Substitutions in a nanobody modelled against a chagasin-domain protein

The target was the proteinase inhibitor I42 chagasin domain-containing protein from Phnomibacter.

Target sequence: MRITLHIGESKTILLQKEAVGGYNWQLQNPDEESLQISTSILPAKSKVIGAGAVLEVKITATKKGTFLLLATYCRSWEKQAAKVQQYEVVVL

Starting nanobody (numbered sequentially, like the target): QVQLVESGGGLVQAGGSLRLSCAASGSISRYPILGWYRQAPGKQRELVAAIVNGDLLAYADSVKGRFTLSRDNAKNTVYLQMNSLKPEDTAVYYCNVYGGREYWGQGTQVTVSS

A model of the two together, with the target as the first chain:
Amino acid sequence: MRITLHIGESKTILLQKEAVGGYNWQLQNPDEESLQISTSILPAKSKVIGAGAVLEVKITATKKGTFLLLATYCRSWEKQAAKVQQYEVVVL
Amino acid sequence: QVQLVESGGGLVQAGGSLRLSCAASGSISRYPILGWYRQAPGKQRELVAAIVNGDLLAYADSVKGRFTLSRDNAKNTVYLQMNSLKPEDTAVYYCNVYGGREYWGQGTQVTVSS
């Protein structure tokens, strides 16, 4: 997925996580001087059994360039991610 | 600064196998992300496989079960074993490391004929 930002702009990404099973999203920031990544967990929508949570990822651009951001979905004890998402962040 | 040189690409029939190598000019063990990306004509560069934080393996869904990423820290080399190749795997394959900055090789062509 490609995200285009100007310096000082932010983009929010929503990542679904399962409520059970111990899976979590991890973000790998390729350049911490150029991108600021912040995350928060949004609660599952109400009391639906099996409802997951949403990880809110805010990406803020501070320097021009092209950066490849990876998000991995895994349990802490596993050596292979169950899911991976890539984001090409282009900062103009 | 590290330089990356890919090798092992070529022409192969569908169902065949190739092993790509990425030789680094310096230690790869200090980089939190080591991986392979590919780019087909007219498409964006996409992740194939990565090693994250030294031991977490991540594969694109399109290659899971067919491709295996590994490394040899003593040789500063990253490998991609590609089995059960499909025409859709045809692309230039790039080795990549992340750590403060990204470093890319020049790429190696993989062509899978039907």

Every structure and every effect on binding described here was computed, and none was measured.

1. The first round applied P32D, Y98N and G100S to the starting nanobody, the initial reference. In CDR1, P32 had no stable contact; in CDR3, Y98 lay against target P30 and L68 and hydrogen-bonded to the L68 backbone, while G100 grazed target P30 and D31. The variant underperformed badly in silico. No reliable complex was obtained, so the loss could not be traced to any one substitution.

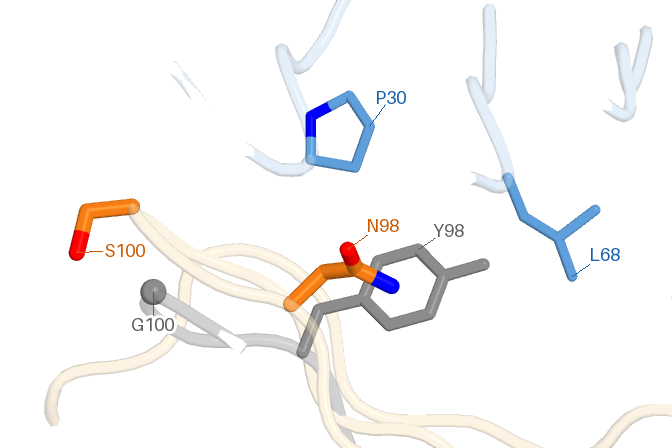
Y98N and G100S near target P30 and L68, with old side chains in gray, new ones in orange and target residues in blue. Only one of the repeated predictions is pictured each time, with dashes for its possible hydrogen bonds; a bond that most other predictions lack is treated as absent in the text.

2. I33V, Y59V and G100A came next. I33 of CDR1 had rested on target Q28 and L70, Y59 of CDR2 on Q80, and G100 lightly on P30 and D31. Predicted binding was essentially unchanged, and the reference stayed. V33 reached only Q28, V59 and A100 made marginal contacts, and binder K64 and Y98 lost their hydrogen bonds to the target backbone. These contacts may have contributed little, or their loss was offset.

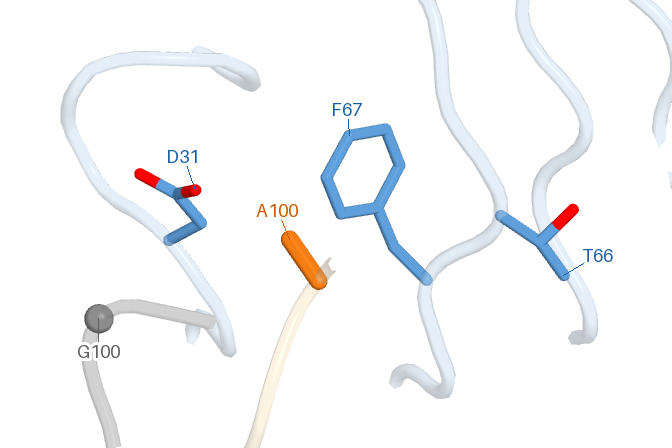
G100A near target D31, T66 and F67, with the old binder superposed on the new pose.

3. I33G removed the side chain that touched target Q28 and L70, and G100S altered the glycine beside P30 and D31. The predicted effect was strongly positive, and this variant became the reference. G33 had no stable contact and binder Y98 lost its bond to L68, but S100 formed a backbone-to-backbone hydrogen bond with target E32. Removing bulk at position 33 may have let CDR3 settle against the target's loop, although the two substitutions were not tested separately.

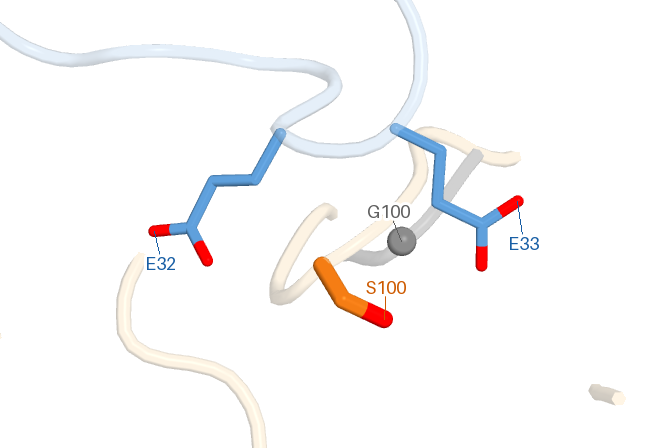
G100S beside target E32 and E33.

4. D55E and L57G both fell in CDR2. D55 had formed a salt bridge with target K79, while L57 paired its backbone with K79 and A81 and laid its side chain on Q80. The combination was computed to be unfavorable and was dropped. G57 preserved the backbone pairing but lost Q80, and E55 only brushed K79. Either loss could have mattered, as could the extra flexibility of glycine.

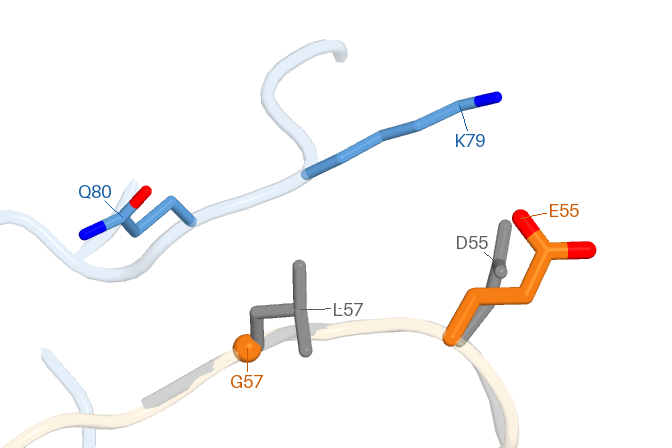
L57G and D55E beside target K79 and Q80.

5. V52I enlarged a CDR2 residue lying on target Q28, and Y98N replaced the ring then resting on N29 and P30. The variant outperformed the reference in silico and replaced it. I52 still touched Q28, while N98 hydrogen-bonded to Q28 and kept P30. New backbone bonds joined binder G99 to target P30 and E32, and binder S100 to target E33. The compact amide probably let CDR3 lie closer along this loop.

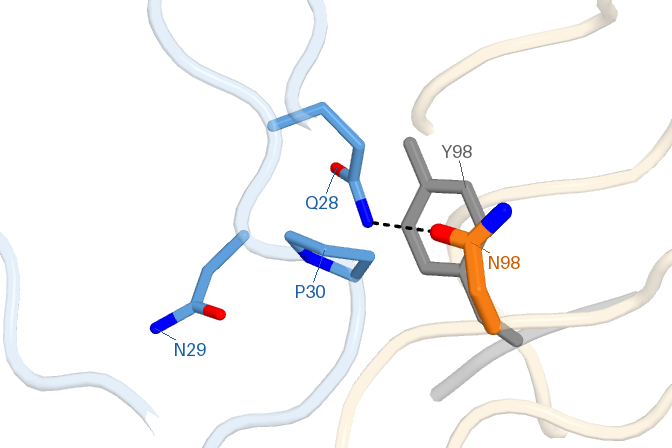
Y98N beside target Q28, N29 and P30.

6. This round combined A58Q, N98T and E102Q. A58 of CDR2 had touched target V84, N98 had bonded to Q28, and E102 of CDR3 had lain along P30 and D31, held by backbone hydrogen bonds. Predicted binding was much weaker. The nanobody adopted a different pose, with Q58 bonded to target E88, T98 against Q28 and L70, and Q102 bonded to the N29 backbone. These contacts apparently could not replace the earlier arrangement.

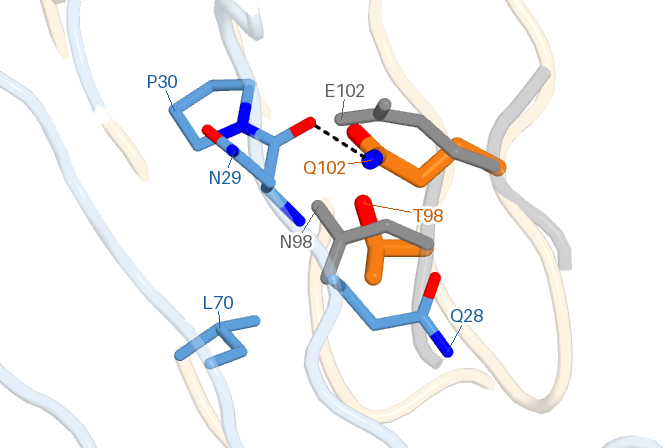
E102Q and N98T near target Q28, N29, P30 and L70, with the old binder superposed on the new pose.

7. D55E, N98P and E102Y changed a residue grazing target K79, the amide bonded to Q28, and the residue lying along P30 and D31, respectively. The predicted effect was strongly negative. E55 remained marginal, P98 only skimmed target L68, and Y102 moved to T66, L68 and E88. Framework residues R45 and L47 also lost contacts. Proline lacks both a polar side chain and a backbone NH, and may have helped pull CDR3 out of register.

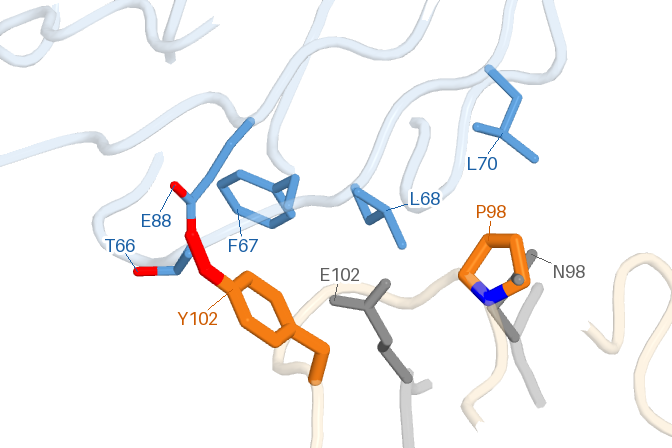
E102Y and N98P near target T66, F67, L68, L70 and E88, with the old binder superposed on the new pose.

8. P32G replaced a proline in light contact with target Q28, and N98Y restored tyrosine where asparagine had bonded to Q28. The pair was computed to be highly unfavorable. G32 made no lasting contact, Y98 returned to target N29 and P30, and the CDR3 backbone bonds gained in round 5 disappeared. This reversal, with I52 still present, suggested that those bonds had owed more to N98 than to I52.

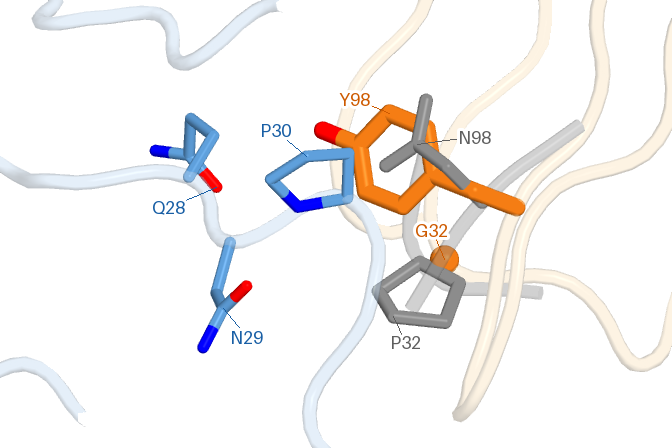
N98Y and P32G near target Q28, N29 and P30.

9. Y59G, N98D and S100Q were tried together. Y59 had touched target Q80, N98 had engaged Q28 and P30, and S100 had paired with the backbone of E32 and E33. In silico, the variant underperformed by a wide margin. Its pose changed: G59 had no stable partner, D98 formed a salt bridge with target K17, and Q100 lay against I41, L42 and P43. An added negative charge may have been unwelcome near the target's acidic D31, E32 and E33.

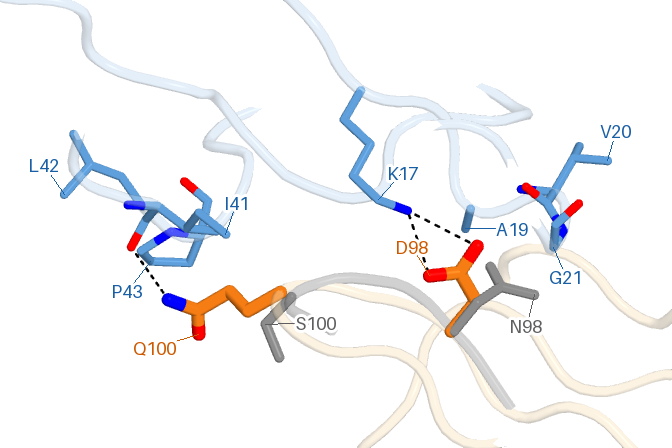
N98D and S100Q near target K17, A19, G21, I41, L42 and P43, with the old binder superposed on the new pose.

10. G33I, L57T and N98Y replaced a glycine grazing target Q28, the leucine on Q80, and the asparagine bonded to Q28. Predicted binding was far weaker. T57 kept its backbone pairing and added a bond to the K79 backbone, but lost Q80. I33 returned to target L70 and Y98 bonded again to the L68 backbone, while binder R45 and L47 lost contacts. The restored bulk seemed to reinstate part of the starting arrangement.

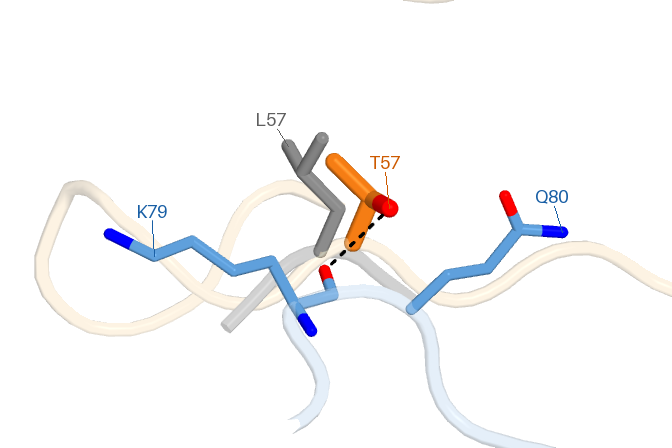
L57T beside target K79 and Q80.

11. P32A was paired with L56V. P32 had only brushed target Q28, whereas L56 of CDR2 nestled among T72, C74, K79, Q80 and A81. The predicted effect was large and negative, and no dependable pose emerged. The shorter, beta-branched valine may have filled the leucine's site poorly, though losing the rigid proline could also have contributed.

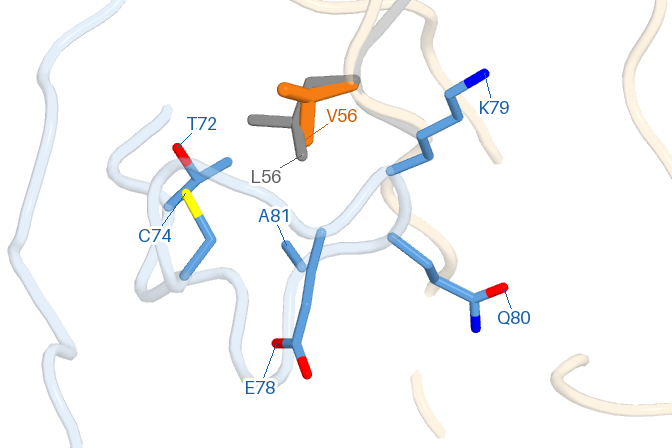
L56V near target T72, C74, K79, Q80 and A81, with the variant superposed on the earlier pose.

12. A50I enlarged a CDR2 residue just touching target L70, and R101K replaced a CDR3 arginine salt-bridged to target E33. The variant fell far short of the reference in silico. I50 pressed against L70, but binder L47 lost that contact, N98 lost its bond to Q28, and K101 found no stable partner. Isoleucine may have crowded the interface, and lysine, despite its charge, did not reproduce the grip of the guanidinium group.

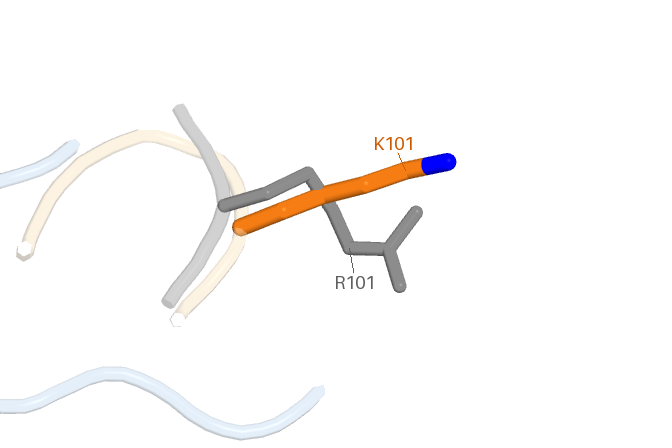
R101K, with the old binder superposed on the new pose and no target residue close enough to be drawn.

13. I52M, L57M and N98D altered the residues that lay on target Q28, touched Q80 and hydrogen-bonded to Q28, respectively. The set was computed to be very unfavorable. Without a trustworthy complex, contacts could not explain the result, although it agreed with round 9 in suggesting that aspartate was a poor stand-in for N98.

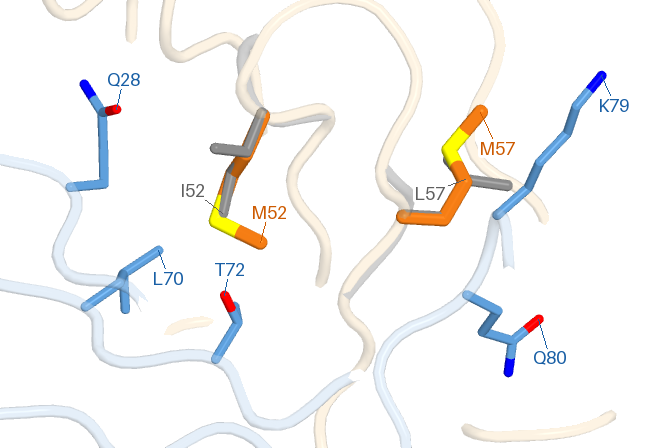
I52M and L57M near target Q28, L70, T72, K79 and Q80, with the variant superposed on the earlier pose.

14. The next substitutions were P32T, G99S and S100F. P32 had grazed target Q28, G99 had paired with the backbone of P30 and E32, and S100 with that of E32 and E33. Predicted binding was much weaker, and the pose was unresolved. Such close backbone pairing may have required glycine at position 99, but the other changes could equally have been responsible.

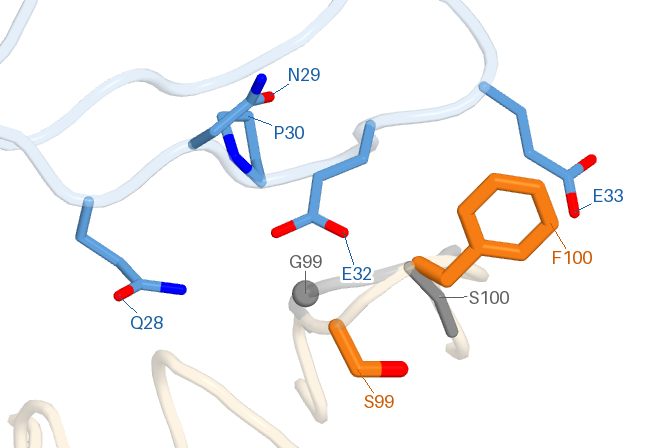
S100F and G99S near target Q28, N29, P30, E32 and E33, with the variant superposed on the earlier pose.

15. N98Y and S100R replaced the amide bonded to target Q28 and the serine paired with E32 and E33. The predicted effect was sharply negative. Y98 covered Q28, N29 and P30 without the hydrogen bond, R100 only skimmed the acidic residues, and binder G99 and E102 lost bonds to target P30 and D31. As in round 8, the ring appeared to hold CDR3 away from the loop.

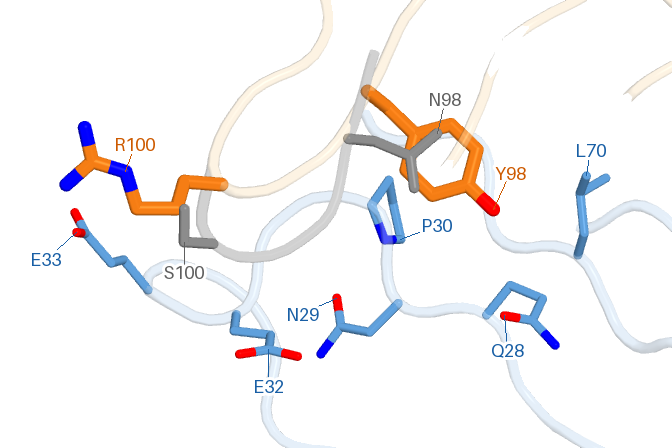
N98Y and S100R near target Q28, N29, P30, E32 and E33.

16. L56V shortened the leucine seated among target T72, C74 and K79 to A81, and G99A added a methyl group to the glycine paired with P30 and E32. The variant underperformed severely in silico and gave no credible pose. Both positions had now featured in repeated large losses, suggesting tight steric requirements, though neither was changed alone.

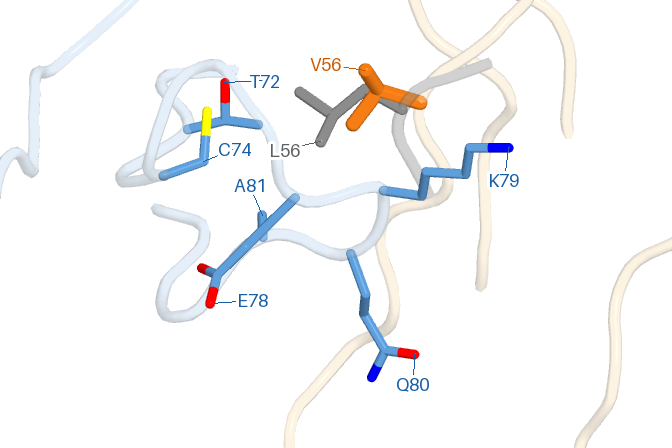
L56V near target T72, C74, K79, Q80 and A81, with the variant superposed on the earlier pose.

17. D55P, N98R and S100D changed the residues that grazed target K79, bonded to Q28, and paired with E32 and E33. Predicted binding was weaker, so the reference stayed. P55 remained peripheral, and R98 kept the Q28 bond while reaching the target's L68 backbone. D100 preserved the backbone pairing but placed a negative charge near target E33, and binder G99 lost its bond to P30. Repulsion and looser pairing plausibly accounted for the loss.

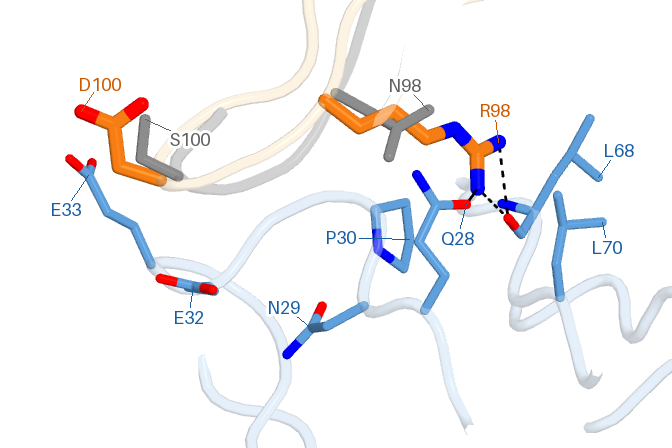
N98R and S100D near target Q28, P30, E32, E33 and L68.

18. L56M and E102Y replaced the leucine beside target T72 and C74 and the glutamate along P30 and D31. The computed effect was highly unfavorable. M56 kept most of the leucine's neighbors but lost T72. Y102 hydrogen-bonded to D31, yet binder N98 lost Q28 and P30, and G99 lost P30. As in round 7, a ring at position 102 may have displaced CDR3.

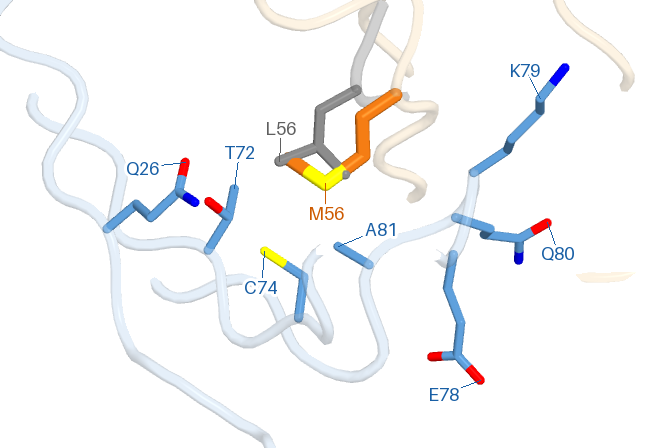
L56M among target T72, C74, K79, Q80 and A81.

19. I52V, S100R and E102S altered the residues lying on target Q28, pairing with E32 and E33, and running along P30 and D31. The variant outperformed the reference in silico and took its place. V52 touched target L70, R100 kept the backbone pairing and lay against E33, and S102 held D31. Binder P32 and G33 gained contacts with Q28, and N53 bonded to Q26. A more positive CDR3 probably suited the acidic loop. The contrast with round 15 suggested that arginine was accommodated when N98 was retained.

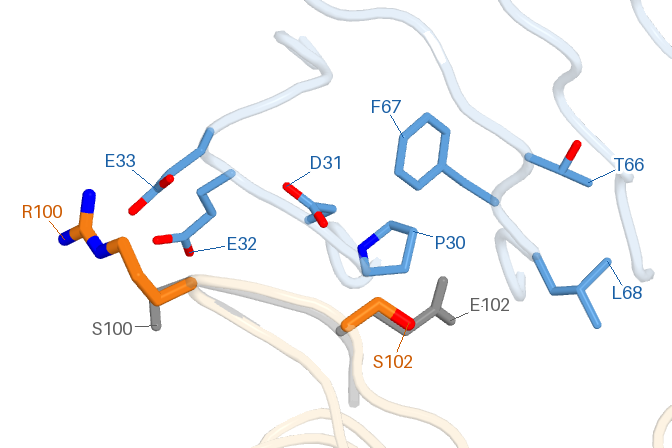
E102S and S100R near target P30, D31, E32 and E33.

The design from round 19 was the best overall, with far stronger predicted binding than the start and a confidently modelled interface. Its net substitutions were I33G, Y98N, G100R and E102S.

Final sequence: QVQLVESGGGLVQAGGSLRLSCAASGSISRYPGLGWYRQAPGKQRELVAAIVNGDLLAYADSVKGRFTLSRDNAKNTVYLQMNSLKPEDTAVYYCNVNGRRSYWGQGTQVTVSS

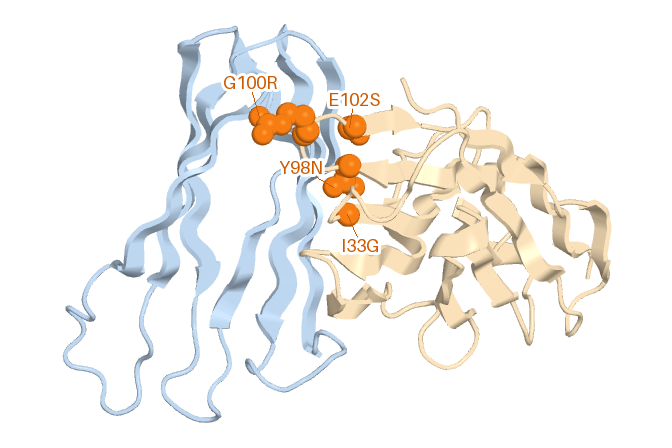
The final complex, with the target in pale blue, the binder in pale orange and side chains that differ from the start as orange spheres.

The predictions favored a CDR3 that paired its backbone with the target's loop from P30 to E33. This went with a compact, neutral amide at binder position 98 to bond with target Q28, glycine at 99, arginines at 100 and 101 facing the acidic residues, and a small polar residue at 102. In CDR1, they favored proline at 32 and glycine at 33, close to target Q28.

In CDR2, the favored design kept L56 in the site bounded by target T72, C74 and K79 to A81, L57 on Q80 with its backbone paired to K79 and A81, and alanines at 50 and 58. Framework residues Y37, R45, L47 and W104 covered target L68, L70, V84 and Q86, but were never varied. The predictions argued against rings at binder positions 98 and 102, added negative charge in CDR3, and replacing L56, G99 or R101. Because every round combined substitutions, each of these preferences remained an inference.